# Designing a nanobody against a Leuciscidae cystatin domain-containing protein

The target, a cystatin domain-containing protein from Leuciscidae: MTTEKQMPGGWSTEKPVTDEVENMCIKVANQAGVHFDVFIPKTYRHQTVAGRNFLVKVKVAEDDKYLHAMIFQAPSEGGKLTVKGVQYPKSNKDPLVPF

The starting nanobody, numbered sequentially along its chain: QVQLVESGGGLVQAGDSLRLSCAASGRTSSLYTMGWFRQALGKEREFVAVISGSGGRTYYTDSVKGRFTISRDNAKNTVYLQMNSLKPEDTAVYYCARDIILIINEDNEIYAVAYWGQGTQVTVSS

Modelled complex:
């Protein structure tokens, strides 16, 4: 059993995406203007700031090809999602490290 | 090693058309996104058009919508850019790109590209 602990400005441990995080990724992907042929969010880490930062590992091909995305959610209810950056290409074994 | 070879650039007059081609070589184990970027003298390289691995999804920068068409022939591992109604502001070096992630936020755009071609010059005189 894991209790999530975060210090202010700290990042959570890596964990499987929830329905909420997956839906967040889908909304962001639709904003991108190019739909991926494969788009499967796998794991994430989050950080509480003024708003929320999400670092998400997303499978984007049938082979060992992933992206790491930094997504910011603004502090308001239903907060606006902004992709702060991406790292690509990544493999499944690459650690999910804030950037 | 992946190599991208562009062709079809040249000097044309405003209103003319050109078709750029980019043949990709090298090993691949999956379909990959391909596209075109351009860089005018003294400017940053910018996104022009992107096509998904299957060819079913395309996206264009606003300034070329309705004039440029991206397409691909996966049997030939080749992507094309049909450029119609060319304008002097289309003058740039055009770069083929493969294995592209493009994300358009409301306030910015972000891209990552695994492989670039050498570029082909397109010059549009008035």
């Amino acid at each position: 059993m894991t209790t999530e602990k975060q210090m202010p400005g700290g990042w959570s441990t890596e964990k499987p995406v929830t329905d909420e995080v997956e839906n967040m990724c889908i909304k962001v992907a639709n904003q991108a203007g190019v739909h991926f042929d494969v788009f499967i969010p796998k794991t994430y880490r989050h950080q509480t700031v003024a708003g929320r930062n999400f670092l998400v590992k997303v499978k984007v091909a049938e082979d060992d090809k992933y992206l790491h995305a930094m997504i910011f959610q603004a502090p308001s209810e239903g907060g606006k999602l902004t992709v702060k950056g991406v790292q690509y290409p990544k493999s499944n074994k690459d650690p999910l490290v804030p950037f | 090693q992946v190599q991208l070879v562009e062709s079809g650039g040249g000097l044309v007059q405003a209103g003319d058309s050109l078709r750029l081609s980019c043949a990709a070589s090298g090993r691949t184990s999956s379909l990959y996104t391909m596209g075109w970027f351009r860089q005018a003298l003294g400017k940053e390289r910018e996104f022009v058009a992107v096509i998904s691995g299957s060819g079913g999804r395309t996206y264009y920068t606003d300034s070329v919508k309705g004039r440029f068409t991206i397409s691909r022939d996966n049997a030939k591992n080749t992507v094309y850019l049909q450029m119609n109604s060319l304008k002097p502001e289309d003058t740039a070096v055009y770069y083929c790109a493969r294995d592209i992630i493009l994300i358009i936020n409301e306030d910015n755009e972000i891209y990552a590209v695994a492989y670039w071609g050498q570029g082909t010059q397109v010059t549009v005189s008035s």

Every structure and binding effect described here comes from prediction rather than measurement.

## Trial 1: S30G+N105I

Binder S30, in CDR1, has no steady target contact. N105, in CDR3, lies against target strand residues T82 and V83 and hydrogen-bonds to the V83 backbone. Is predicted binding preserved in the S30G+N105I variant?

No, it is reduced, and the starting design remains the incumbent. No reliable bound structure emerges. Isoleucine may fit poorly beside the strand, or glycine may loosen CDR1; the pair cannot tell us which.

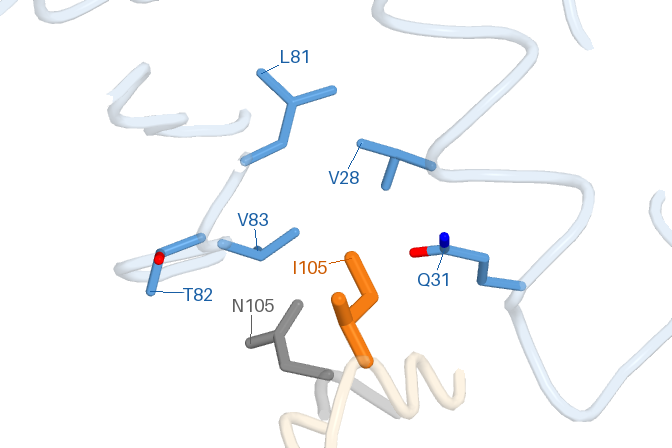
N105I beside target Q31, T82 and V83, with the old side chain gray, the new one orange and target residues blue. In every panel, a dashed line is a polar contact in that particular model; only those that persist from model to model count as bonds in the text.

## Trial 2: S30Y+I110W

Binder S30 again starts without a steady partner, while I110 in CDR3 rests on target V83, K84 and G85. In what direction, if any, would S30Y+I110W move predicted binding?

Downward, so the incumbent stays. The variant cannot be placed with confidence. Both mutations add large rings, and tryptophan may be too bulky to lie along the strand as isoleucine does.

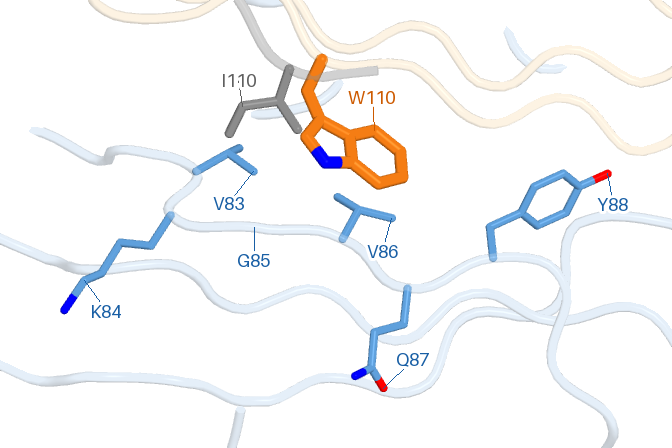
I110W with the target stretch from V83 to Y88.

## Trial 3: S52E+D99E

Binder S52, in CDR2, makes no lasting contact. D99, in CDR3, forms a salt bridge with target K65 and touches Y88. Is predicted binding preserved, improved, or reduced following S52E+D99E?

Improved, and this variant becomes the incumbent. E52 reaches target loop residues V34 and H35, hydrogen-bonding to the H35 backbone. E99 keeps the salt bridge but leaves Y88, which binder A112 now touches. Binder Y59 gains a hydrogen bond to the target G33 backbone, while N105 slips off T82. Glutamate's longer reach at 52 is a plausible source of the gain, though the mutations are not tested apart.

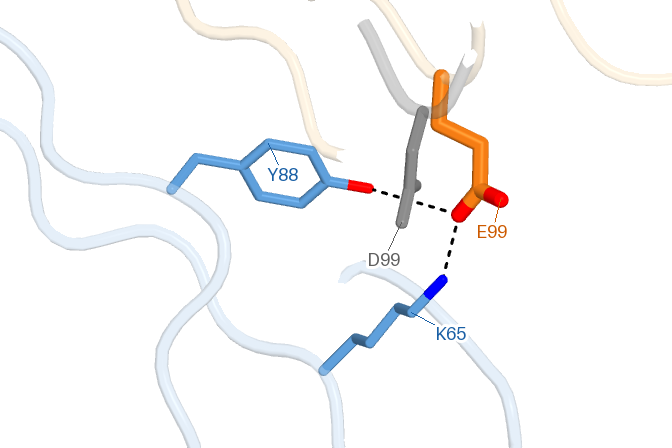
D99E with target K65 and Y88.

## Trial 4: L102I+N105R

In CDR3, binder L102 shares a backbone-to-backbone hydrogen bond with target G33, and N105 bonds to the backbone of target V83. Does predicted binding survive L102I+N105R?

No, it falls sharply, with no trustworthy complex, and the incumbent stands. A long, charged arginine may be hard to accommodate beside the strand, while isoleucine's branch near the backbone could strain the loop.

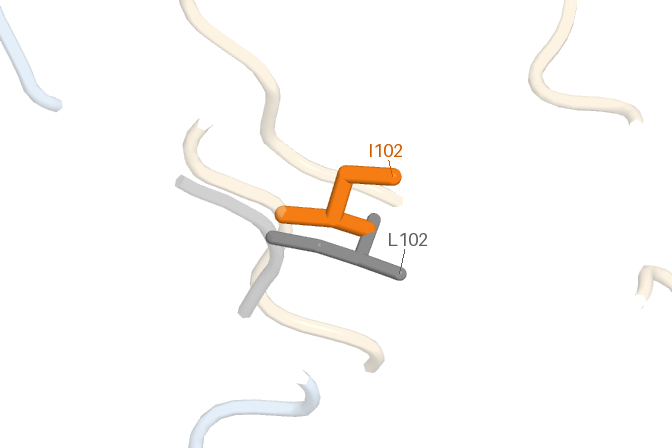
L102I, with no target residue near enough to be drawn.

## Trial 5: I103F+A112G

Binder I103 sits against target V83, and A112 against target Y88; both belong to CDR3. Which way, if at all, would I103F+A112G shift predicted binding?

Upward, by a large margin, giving a new incumbent. F103 spreads across target V28 in the helix, A32 and F36 in the loop, and V83 and V86 in the strand. G112 only grazes V86 and Y88. Binder L102 also picks up target V34, and Y115 meets K65.

The ring probably fills a hydrophobic hollow that isoleucine only partly occupies. Glycine may help the loop settle, so we cannot credit phenylalanine alone.

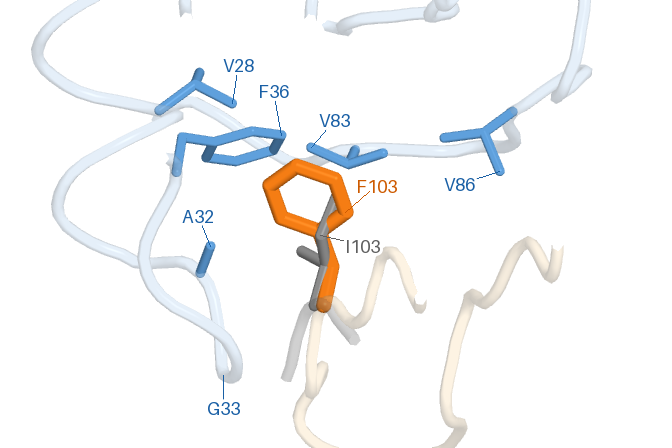
I103F among target V28, A32, F36, V83 and V86.

## Trial 6: F103E+I110R

Binder F103 occupies that hollow, and I110 lies along target K84, G85 and V86. Does F103E+I110R leave predicted binding intact, stronger, or weaker?

Much weaker, with no dependable binding geometry, so the incumbent holds. Glutamate would bury a charge among nonpolar side chains, and arginine would bring positive charge near target K84. Either could be costly.

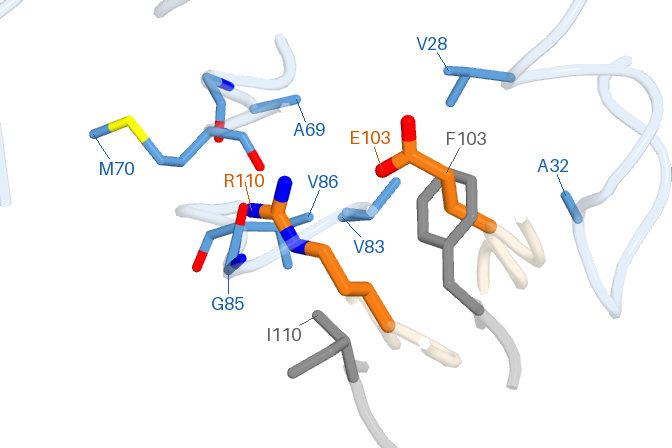
F103E+I110R laid onto the earlier design's pose, near target V28, A32, V83, G85 and V86.

## Trial 7: N105Y+V113A

Binder N105 hydrogen-bonds to the target V83 backbone, while V113 in CDR3 merely brushes target Y88 and P89. Is predicted binding maintained with N105Y+V113A?

No, it declines, and the incumbent is kept. Y105 retains the V83 bond, adds one to target Q31, and leans on Q31, T82 and V83. A113 remains marginal, and E99 gains a backbone hydrogen bond to target Y88. But binder V50 and L102 lose target V34, and I101 loses L67. The local gains seem to come at the expense of hydrophobic packing elsewhere.

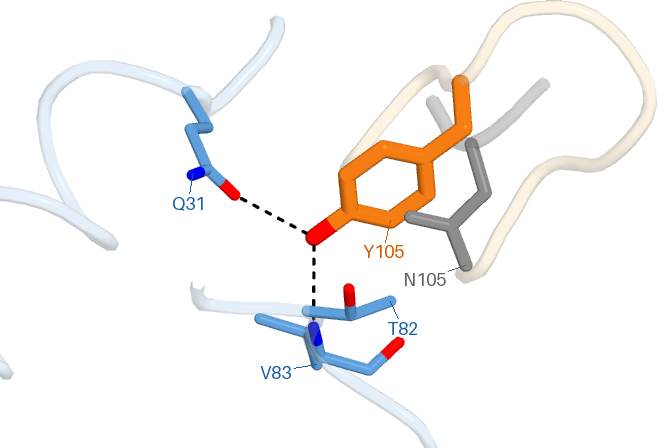
N105Y with target Q31, T82 and V83.

## Trial 8: V50S+L102I

Binder V50, in CDR2, touches target V34. L102 covers target G33 and V34 and keeps its backbone bond to G33. Where would V50S+L102I take predicted binding?

Downward, leaving the incumbent in place. I102 reproduces leucine's contacts, but S50 has no steady partner. Binder Y115 loses target K65, although E99 bonds to Y88 and N105 settles against T82 and V83.

Removing nonpolar cover from V34 is the likelier cost. That I102 fits here also shifts suspicion in trial 4 toward arginine, though the backgrounds differ.

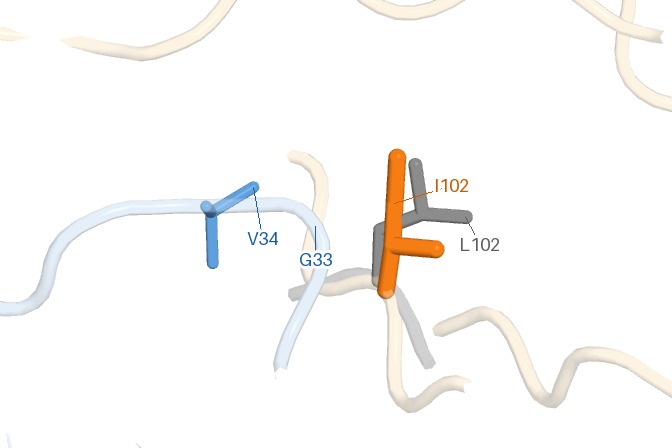
L102I with target G33 and V34.

## Trial 9: Y111H+G112N

These CDR3 neighbors contribute little direct contact: binder Y111 skims target V86, and G112 skims V86 and Y88. Is predicted binding preserved, improved, or reduced by Y111H+G112N?

Greatly reduced; no convincing complex forms, and the incumbent remains. Such light contacts do not explain the loss. Perhaps 112 lacks room for asparagine, or Y111 supports the loop's shape.

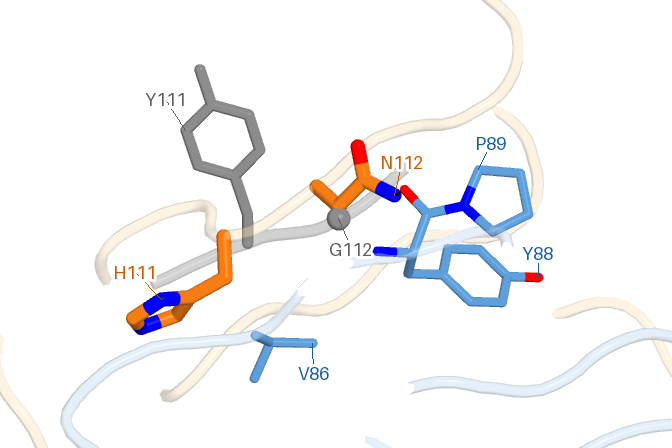
Y111H+G112N near target V86, Y88 and P89.

## Trial 10: V50T+Y115G

Binder V50 rests on target V34, and Y115, late in CDR3, rests on target K65. Does predicted binding hold up in V50T+Y115G?

No, it weakens, so neither mutation is kept. T50 only brushes target G33, and G115 makes no steady contact. Binder L102 loses target V34, and A114 loses Y88. New hydrogen bonds from E99 to target Y88 and between the I104 and target Q31 backbones do not compensate, nor does N105 touching T82. As with serine, a polar residue at 50 seems a poor partner for V34, though removing the tyrosine may matter too.

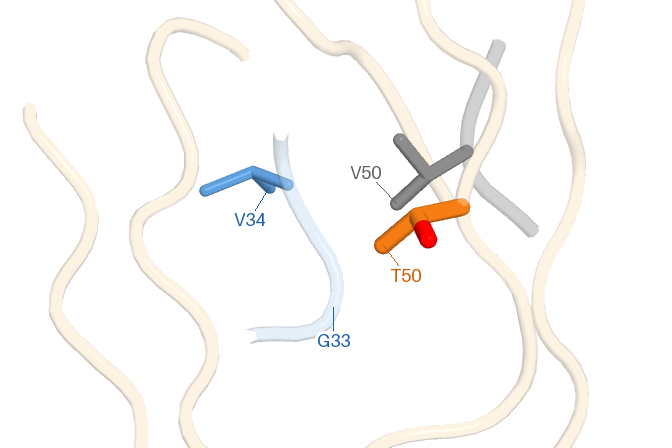
V50T with target G33 and V34.

## Trial 11: G112L+V113T

Binder G112 lightly touches target V86 and Y88, and V113 lightly touches Y88 and P89. In what direction, if any, would G112L+V113T move predicted binding?

Steeply downward, with no credible bound arrangement, and the incumbent stays. Threonine is about valine's size, so crowding by leucine is the more natural suspect. Alanine and glycine are both accommodated at 112, suggesting a tight space.

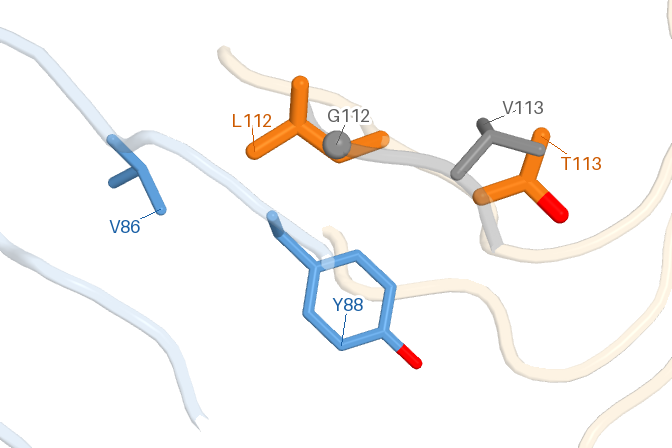
G112L+V113T beside target V86 and Y88.

## Trial 12: T33S+E106D

Binder T33, in CDR1, contacts target V34. E106, in CDR3, forms a salt bridge with target K80. Is predicted binding unchanged, raised, or lowered after T33S+E106D?

Raised, and both mutations enter the new incumbent. D106 keeps the salt bridge, S33 barely reaches V34, and binder I110 loses target K84. These contacts do not account for the gain. The shorter side chains may ease the fit, and aspartate has less flexibility to give up on binding.

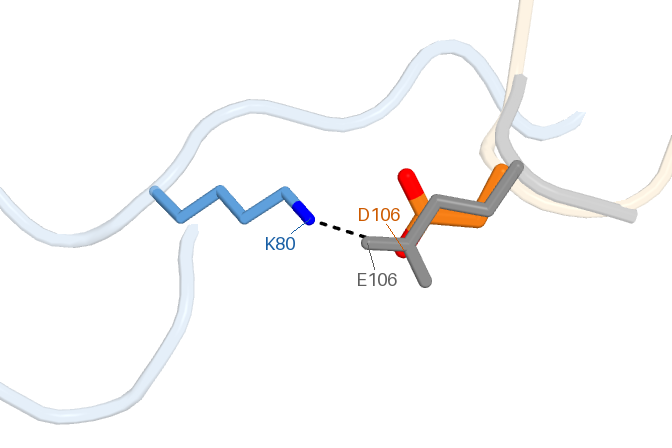
E106D with target K80.

## Trial 13: R27G+I101F

Binder R27, in CDR1, only grazes target D63. I101, in CDR3, nestles against target F36, L67 and Y88. Is predicted binding preserved in R27G+I101F?

No, it drops heavily, and the incumbent stands. G27 has no steady contact. F101 keeps isoleucine's partners and adds target V86, and binder Y59 touches target G33, but F103 loses F36 and L67. The two rings probably compete for one hollow, although losing arginine's attraction to D63 could contribute.

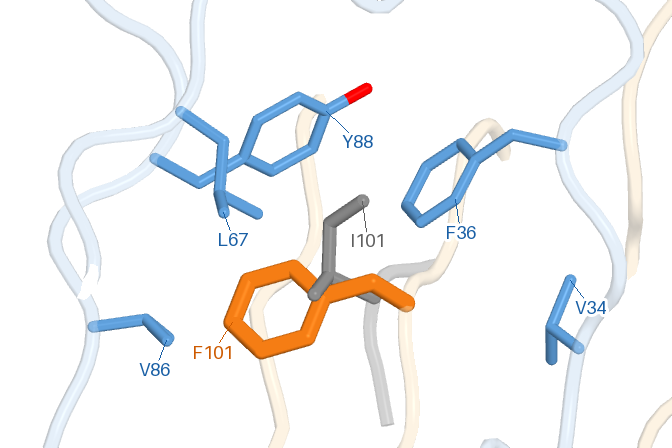
I101F among target V34, F36, L67, V86 and Y88.

## Trial 14: G112M+Y115D

Binder G112 sits just within reach of target V86 and Y88. Y115 both lies against target K65 and hydrogen-bonds to it. Which way would G112M+Y115D send predicted binding, if it moves at all?

Far downward, with no reliable placement, so the incumbent is retained. Aspartate could in principle pair with K65, but it lacks tyrosine's reach and surface. Methionine, like asparagine and leucine, may overfill position 112.

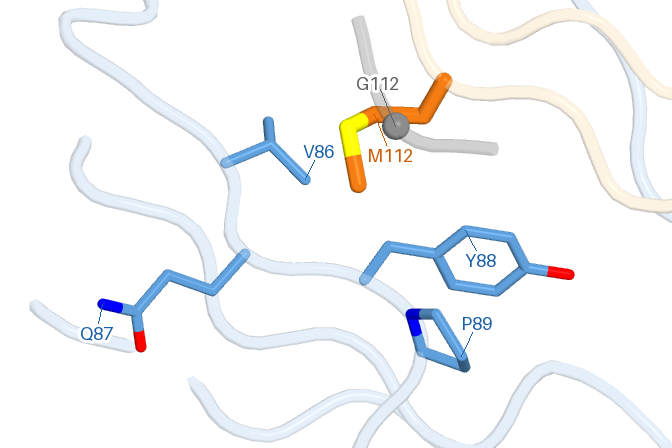
G112M near target V86, Q87, Y88 and P89.

## Trial 15: Y111S+A114V

Binder Y111 has only glancing contact with target V86, while A114 in CDR3 sits against target Y88. Is predicted binding preserved, improved, or reduced following Y111S+A114V?

Sharply reduced, without a confident complex, and the incumbent carries on. Valine may crowd Y88. Alternatively, Y111 may brace CDR3, which would also fit the result with histidine.

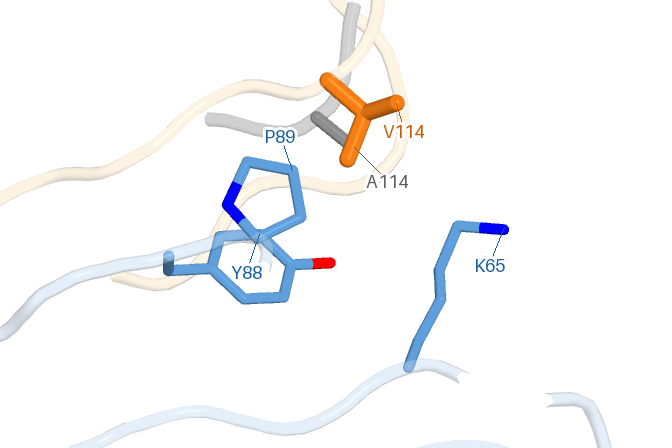
A114V near target K65, Y88 and P89.

## Trial 16: R57N+F103I

Binder R57, in CDR2, barely meets target H35. F103 contacts target V28, A32, F36, L67, V83 and V86. Does predicted binding withstand R57N+F103I?

No, it falls a long way, no secure pose is found, and the incumbent stays. Isoleucine probably underfills the hollow. Yet earlier designs dock with I103, so R57N or the intervening mutations may share responsibility.

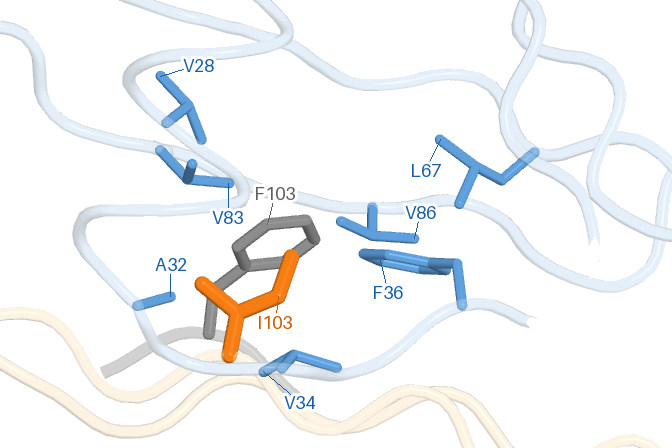
F103I among target V28, A32, F36, L67, V83 and V86.

## Trial 17: E99Y+A114F

Binder E99 forms the salt bridge to target K65, and A114 touches target Y88. In what direction, if any, would E99Y+A114F move predicted binding?

Strongly downward, with no dependable bound structure, so the incumbent is unchanged. Tyrosine gives up the charge pairing, and phenylalanine adds bulk where even valine may be too large.

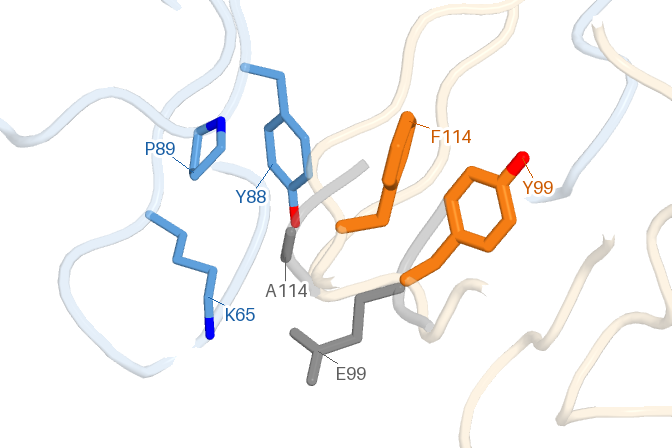
E99Y+A114F laid onto the earlier design's pose, near target K65, Y88 and P89.

## What this target asks of a binder

The best design comes from trial 12 and carries T33S+S52E+D99E+I103F+E106D+A112G. It is predicted to bind far better than the start, with a confidently modelled interface.

Its sequence: QVQLVESGGGLVQAGDSLRLSCAASGRTSSLYSMGWFRQALGKEREFVAVIEGSGGRTYYTDSVKGRFTISRDNAKNTVYLQMNSLKPEDTAVYYCAREIILFINDDNEIYGVAYWGQGTQVTVSS

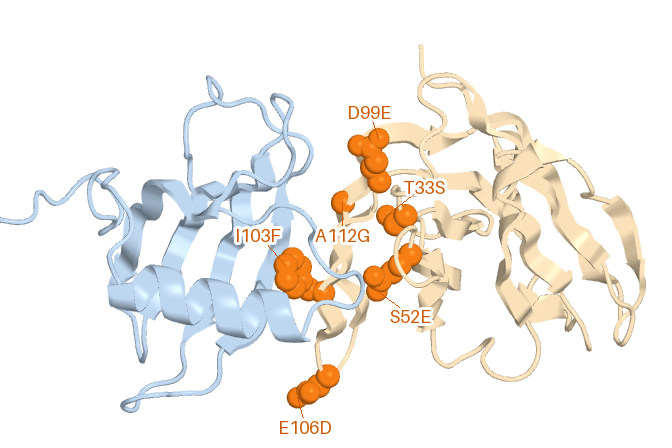
The whole final complex, with the target pale blue, the binder pale orange and side chains that differ from the start as orange spheres.

The predictions favor a hydrophobic center supplied by CDR3: phenylalanine at binder 103 in the hollow lined by target V28, A32, F36, L67, V83 and V86, with the smaller isoleucine beside it at 101. Binder V50 and L102 give target V34 nonpolar cover, and I110 lies along target G85 and V86.

Around that center, they favor acidic residues facing the target's lysines, with binder E99 at K65 and D106 at K80. Binder Y115 also engages K65. Hydrogen bonds tie binder E52 to target H35, L102 to the G33 backbone, and N105 to the V83 backbone. Near target Y88, small side chains are preferred: glycine at binder 112 and alanine at 114.

They disfavor charge at 103, a second ring at 101, polar residues at 50, bulk at 112 or 114, and replacing N105, I110, Y111 or Y115. Because every trial pairs two mutations, each preference is an inference. Added contacts do not by themselves improve predicted binding, particularly when they disturb the packing already in place.